Designing a minibinder against a universal stress protein

A leucine on one helix of the target, a universal stress protein family protein, lay against side chains from two different strands of an 80-residue minibinder. Beside that helix, the binder paired with the edge of a target strand.

Target sequence: MDVLMGLGGSDESIKTLRRTIERTREVDDDLTVAILEKPESKRSQEEMREQAEELLDGTDIDADIVELEGDPGSALVDYAEQGEFDQLVIGGGTLSPMGKIQLGPITEFVLLNAPTTVKLVR

Starting binder sequence: MVKAIFELYIVSEKDGITRYALFFVLEDETEITIFAKNVYTKLSPEEMVAKGDEILQEILEKDPDITDAEITEVKVIDLR

Predicted structure:
Amino acid sequence: MDVLMGLGGSDESIKTLRRTIERTREVDDDLTVAILEKPESKRSQEEMREQAEELLDGTDIDADIVELEGDPGSALVDYAEQGEFDQLVIGGGTLSPMGKIQLGPITEFVLLNAPTTVKLVR
Amino acid sequence: MVKAIFELYIVSEKDGITRYALFFVLEDETEITIFAKNVYTKLSPEEMVAKGDEILQEILEKDPDITDAEITEVKVIDLR
Repeated sequence: MDVLMGLGGSDESIKTLRRTIERTREVDDDLTVAILEKPESKRSQEEMREQAEELLDGTDIDADIVELEGDPGSALVDYAEQGEFDQLVIGGGTLSPMGKIQLGPITEFVLLNAPTTVKLVR
Repeated sequence: MVKAIFELYIVSEKDGITRYALFFVLEDETEITIFAKNVYTKLSPEEMVAKGDEILQEILEKDPDITDAEITEVKVIDLR
């Protein structure tokens, strides 16, 4: 399975990356990590690339890392469309005390517009 | 066994083709996973609901991290 994962620079996004790497190892998937451009993010694209490389260094998988420019949701959906991926993985969503999932605008856009099956991991 | 909520959004219709957004919300004791898929089809909402189990099974066959799931609730939301 060809998997694309969007990496947005939050702690939740890094957690999702770690889990996605674990799954990639278990099922012998092909992984591409797409680093999103989010100016207000806690992590720069350089920091996100370093984190991704560090996590991958501890494994035997050979994943591609790409940096996307422009609007994060649009860029991710467009990239998924061009690459013919089987699944798009994103982190996100916070459970409220009442158990409802709250999605950010980028996540909601991706879920509604992606050409692939999207997996949201919390 | 994981319980799934199937949410079917009727997004738009053009030239007899309906755009559906399908969400399968899976919750075990500690984690929530959502699978989402966009489908363009001539099928009616009722026919799409009937296909929910088949579509979820196809998704789960490719994702060995998730055990078997059963759709226990269906929601149809019309956004047209």

All structures and outcomes here were computed, and experiments would be needed to confirm them.

That leucine was target Leu111, initially covered by binder Phe23 and Ala36. In the binder's third strand, Ile34 and Ala36 made backbone hydrogen bonds with target Leu120 and Val118, while in a binder loop, Asp63 and Asp65 formed salt bridges with target Lys119 and Arg23. Each step changed the template, meaning the best binder so far, and was compared with it.

In step 1, changing asparagine 38 to phenylalanine ranked lower. From the third strand, Asn38 had hydrogen bonded to the backbone of target Leu112 and Ala114. A phenyl ring is bulkier and cannot make such bonds, a plausible cause, although the new complex was too uncertain to inspect.

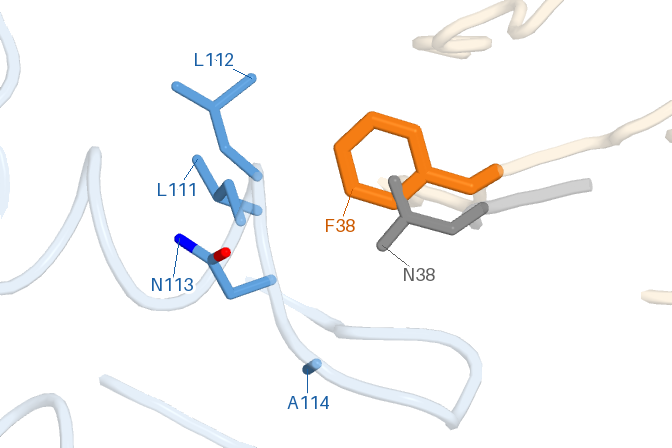
Asparagine 38 to phenylalanine, with the old side chain gray, the new one orange and target Leu111 to Ala114 blue. In every panel, a dashed line is a polar contact in that particular model; only those that persist from model to model count as bonds in the text.

Step 2 changed threonine 33 to valine, alanine 36 to threonine and lysine 37 to glutamate, and the design ranked lower. The original third-strand residues had rested on target Lys119, rested on Leu111 and grazed Thr117, respectively. No reliable placement emerged for the variant, and no single change could be blamed.

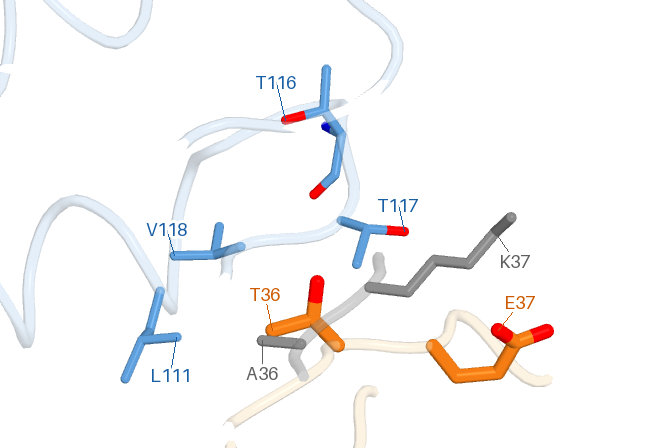
Alanine 36 to threonine and lysine 37 to glutamate, near target Leu111, Thr117 and Val118.

Step 3 combined phenylalanine 23 to tryptophan, proline 45 to glutamate and threonine 72 to valine; it ranked higher and became the template. On the second strand, Trp23 kept phenylalanine's contacts with target Leu111 and Leu112 and also reached Leu103. Binder Arg19 gained a hydrogen bond to target Asn113, and binder Asn38 one to the backbone of target Leu111. Positions 45 and 72 made no lasting contact, so the broader ring covering more hydrophobic surface was a reasonable explanation, though never tested alone.

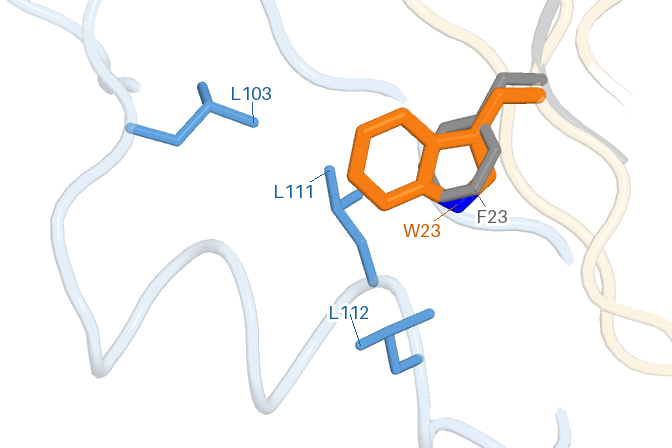
Phenylalanine 23 to tryptophan, with target Leu103, Leu111 and Leu112.

In step 4, tryptophan 23 to tyrosine, isoleucine 34 to leucine, proline 64 to valine and aspartate 65 to glutamine together ranked about level, and the template stayed. Tyr23 covered only Leu111 of the target's leucine patch, but Leu34 now reached it too. Val64 lost proline's contact with target Arg23, and Gln65 replaced a salt bridge to target Lys119 with a hydrogen bond. Binder Asp63 gained a salt bridge to target Arg23, so gains may have offset losses.

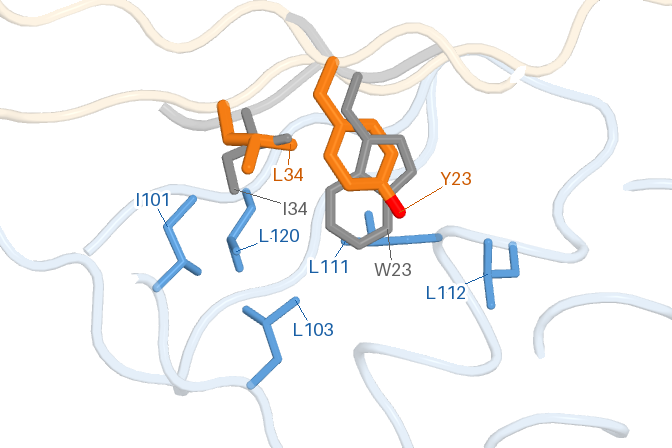
Isoleucine 34 to leucine and tryptophan 23 to tyrosine, among target Leu103, Leu111, Leu112 and Leu120.

Glutamate 61 to alanine, in step 5, left the ranking essentially unchanged and was not kept. At this position on the binder's helix, neither side chain held a contact with the target.

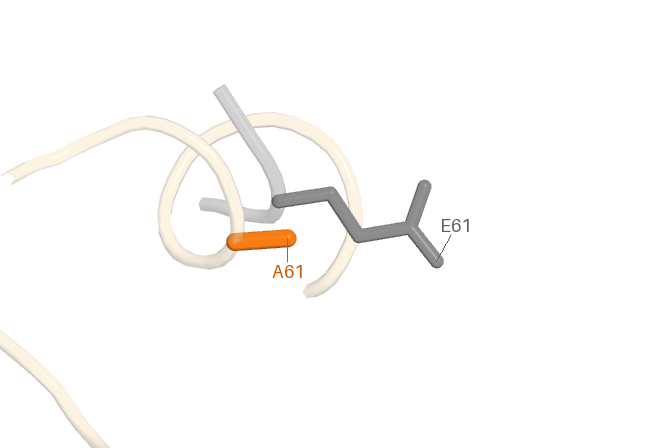
Glutamate 61 to alanine, with no target residue close enough to draw.

Step 6 changed arginine 19 to asparagine, phenylalanine 35 to tryptophan and alanine 36 to tyrosine, and ranked far lower. Binder Arg19 had hydrogen bonded to target Asn113 and the Leu112 backbone, while Phe35 lay on target Lys119 and Ala36 on target Leu111. The variant could not be positioned with confidence, leaving lost bonds and crowding along the paired strand as conjectures.

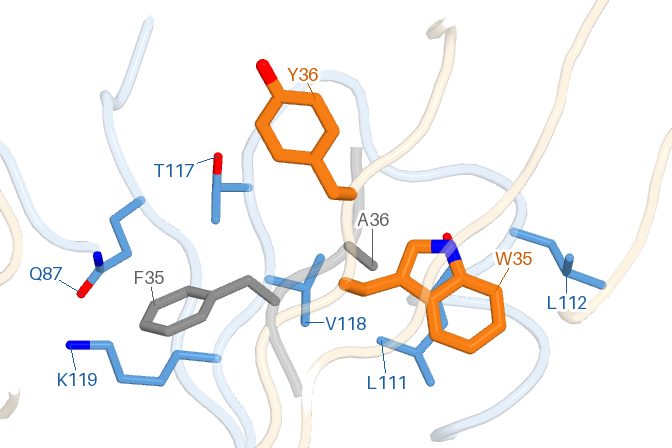
Phenylalanine 35 to tryptophan and alanine 36 to tyrosine, near target Leu111, Val118 and Lys119.

With isoleucine 59 to arginine, lysine 62 to methionine, aspartate 63 to isoleucine and aspartate 65 to glutamate, step 7 ranked far lower. On the binder's helix, Arg59 and Met62 still met target Thr117 and Met1. In the loop, Ile63 gave up the salt bridge to target Lys119, while Glu65 paired with target Arg23 and Lys119 but approached the like-charged Glu26. Poorer charge matching may have contributed, as may the loss of binder Asn38's bond to target Leu111.

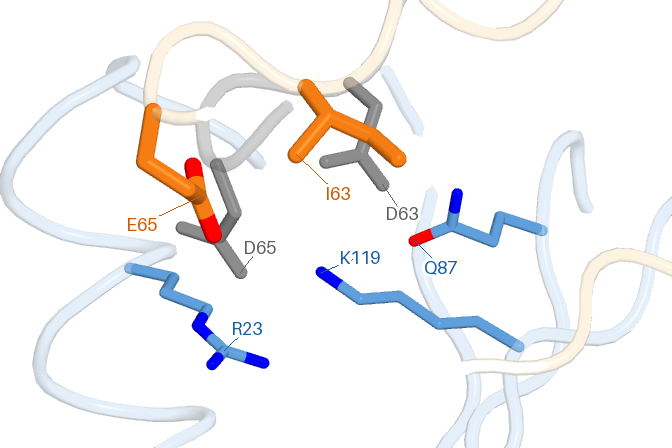
Aspartate 65 to glutamate and aspartate 63 to isoleucine, with target Arg23, Gln87 and Lys119.

Step 8, alanine 21 to serine, ranked higher and was carried forward. On the second strand, alanine had brushed target Leu112, and serine brushed Leu111 as well. Such light contacts did not explain the gain, although a hydroxyl offers hydrogen bonding with little added bulk.

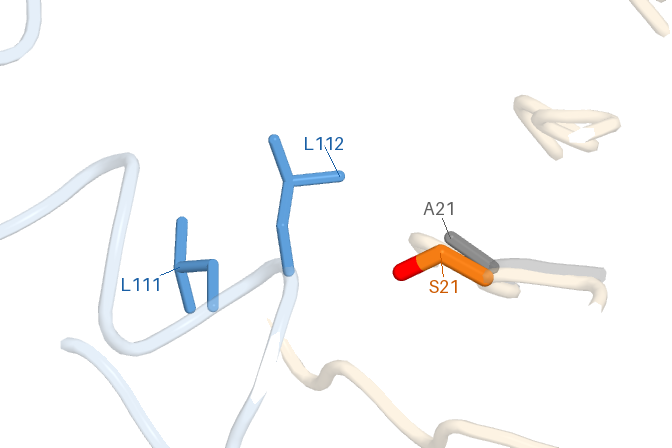
Alanine 21 to serine, beside target Leu111 and Leu112.

Step 9 brought arginine 19 to asparagine, glutamate 29 to aspartate, isoleucine 32 to glutamine and phenylalanine 35 to tyrosine, and the result ranked lower. Asn19, presumably too short, lost arginine's bonds to target Leu112 and Asn113. Gln32 hydrogen bonded to target Arg122 but gave up hydrophobic contact with Ile101. Tyr35 stayed on target Lys119, and position 29 remained unengaged. Either loss could have outweighed the new polar contacts.

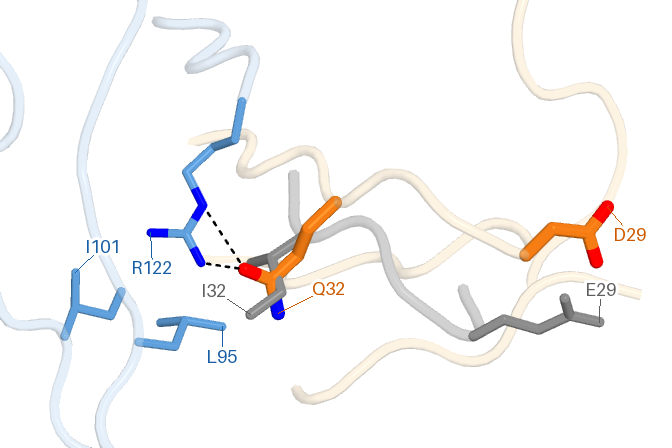
Isoleucine 32 to glutamine and glutamate 29 to aspartate, with target Leu95, Ile101 and Arg122.

In step 10, aspartate 28 to glutamate, glutamate 31 to asparagine, tyrosine 40 to arginine and glutamate 61 to alanine ranked higher, and all entered the template. In a binder loop, Glu31 had formed a salt bridge with the target's Arg19, whereas Asn31 only skimmed that residue and target Arg122. The other positions had no persistent partners on the target, so the contacts left this improvement unexplained.

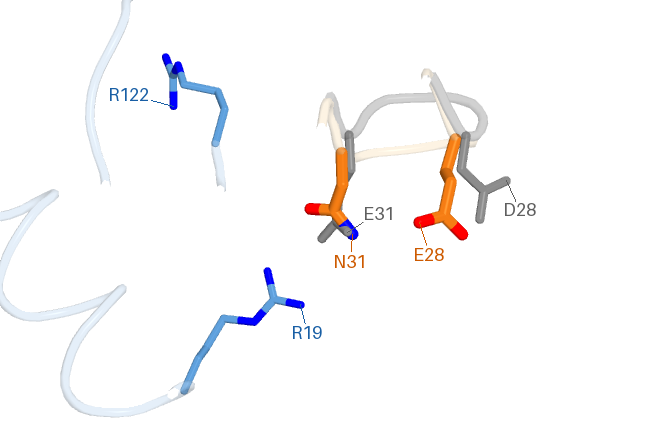
Glutamate 31 to asparagine and aspartate 28 to glutamate, with target Arg19 and Arg122.

Step 11 changed serine 21 to aspartate, asparagine 38 to tryptophan, lysine 62 to methionine and aspartate 63 to serine; it ranked far lower. In the current template, Ser21 and Asn38 both hydrogen bonded to the backbone of target Leu111, Lys62 lay against target Met1, and Asp63 paired with target Lys119. No dependable complex was predicted for the variant, perhaps because several polar contacts were disturbed at once.

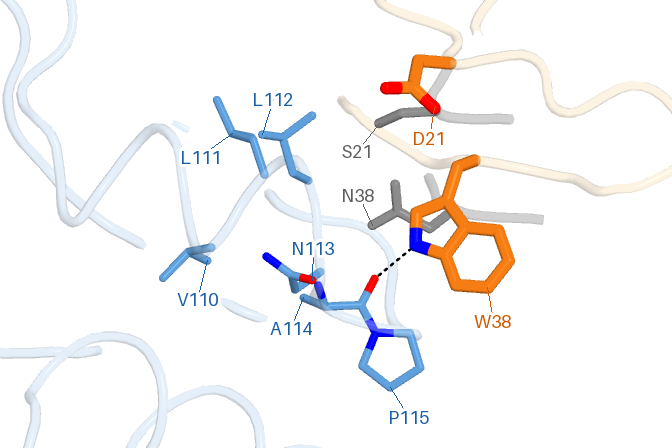
Asparagine 38 to tryptophan and serine 21 to aspartate, along target Val110 to Pro115.

Changing aspartate 65 to tryptophan in step 12 ranked lower. The ring lay against target Glu22, Arg23 and Glu26, but aspartate's salt bridges to target Arg23 and Lys119 were gone. Extra packing apparently compensated poorly on so charged a surface.

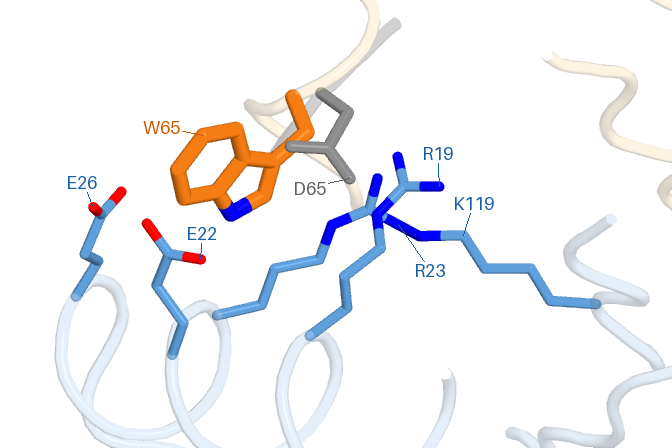
Aspartate 65 to tryptophan, near target Glu22, Arg23, Glu26 and Lys119.

Step 13, alanine 36 to leucine, ranked far lower. Leu36 kept the backbone bond to target Val118 and the contact with Leu111. However, binder Ser21 lost its bond to target Leu111, and Trp23 slipped off target Leu112. The larger side chain probably displaced its neighbours, consistent with the poor showing of designs carrying threonine or tyrosine here.

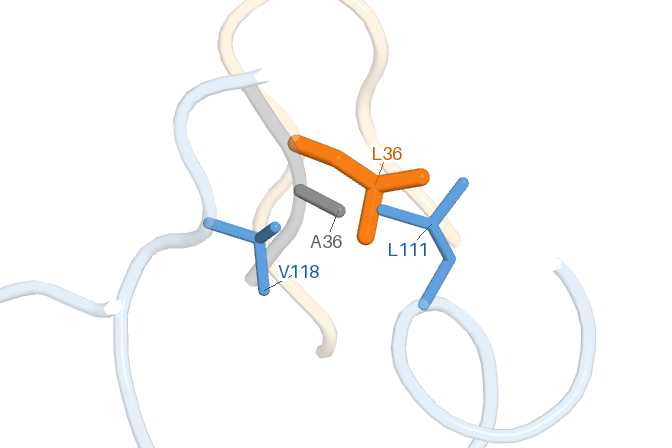
Alanine 36 to leucine, with target Leu111 and Val118.

After asparagine 38 to isoleucine, in step 14, the design ranked lower. Ile38 still sat against target Leu112 and Asn113 but lacked the hydrogen bonds to the backbone of Leu111 and Ala114. As with phenylalanine, this suggested that a hydrophobic group could not replace the amide.

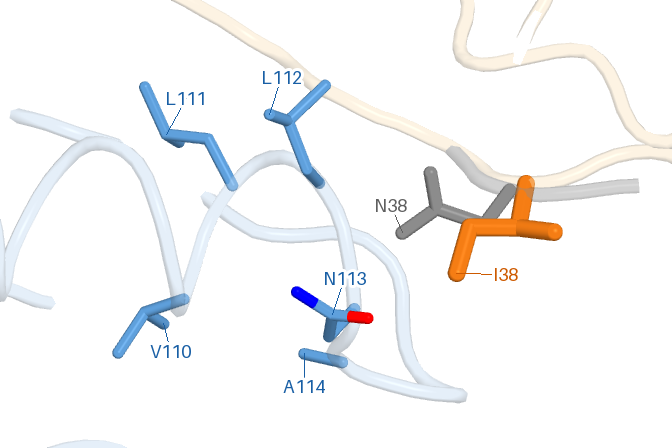
Asparagine 38 to isoleucine, along target Val110 to Ala114.

Step 15 changed isoleucine 32 to valine and ranked about the same, so the template stood. Val32 retained the contact with target Ile101 and the backbone bond to Arg122 but no longer reached Leu95, a contact that seemed dispensable.

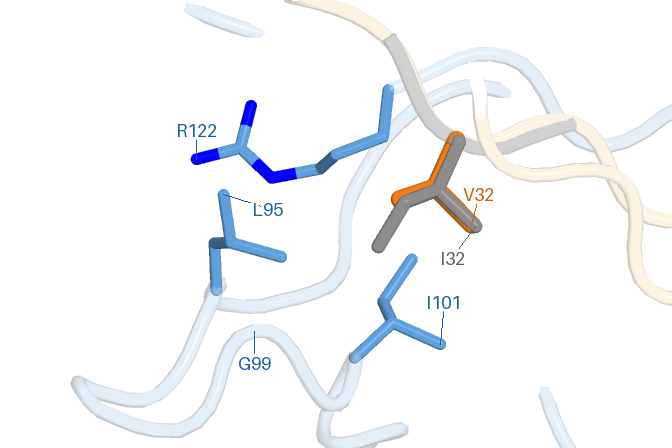
Isoleucine 32 to valine, with target Leu95, Ile101 and Arg122.

Step 16 combined serine 21 to tryptophan, asparagine 31 to glutamine, threonine 33 to glutamate and lysine 37 to histidine, and ranked far lower. Ser21 had bonded to target Leu111 and Thr33 had rested on target Lys119, while the other two made only glancing contact. Tryptophan may have been too large for serine's place, but the variant's placement was too doubtful to tell.

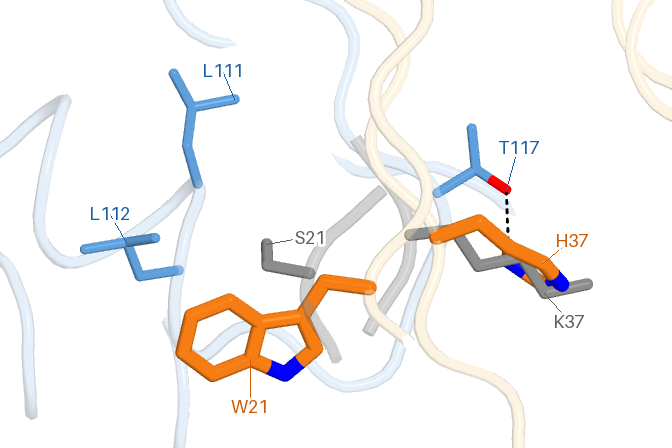
Serine 21 to tryptophan and lysine 37 to histidine, near target Leu111, Leu112 and Thr117.

The best design was the template from step 10, which also carried the changes of steps 3 and 8. It ranked far higher than the start, and its interface was predicted with confidence.

Final binder sequence: MVKAIFELYIVSEKDGITRYSLWFVLEEETNITIFAKNVRTKLSEEEMVAKGDEILQEILAKDPDITDAEIVEVKVIDLR

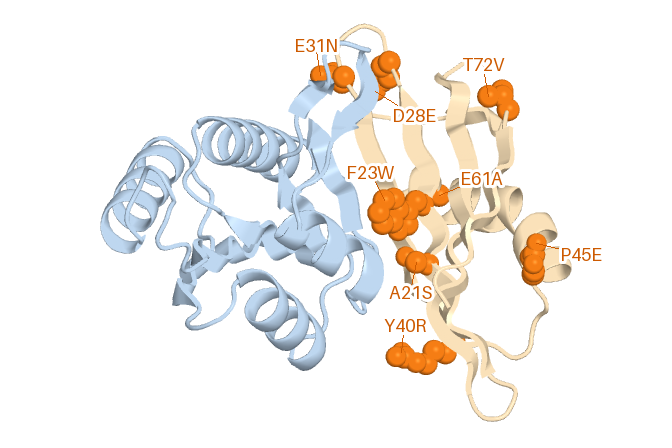
The final complex, with the target pale blue, the binder pale orange and side chains that differ from the start as orange spheres.

The predictions favored a binder strand paired through positions 32, 34 and 36 with target Arg122, Leu120 and Val118, bearing aliphatic side chains at 32 and 34 and a small alanine at 36. Around target Leu111, they favored a broad aromatic ring at binder position 23, with binder Arg19, Ser21 and Asn38 donating hydrogen bonds to the backbone at the helix end. Binder aspartates at 63 and 65 suited target Lys119 and Arg23. The clearest things to avoid were added bulk at 36, hydrophobic replacements at 38 and tryptophan at 65. Less certainly, because those changes came in groups, the predictions also disfavored shortening binder Arg19, removing the charge at 63, and placing a large or acidic residue at 21.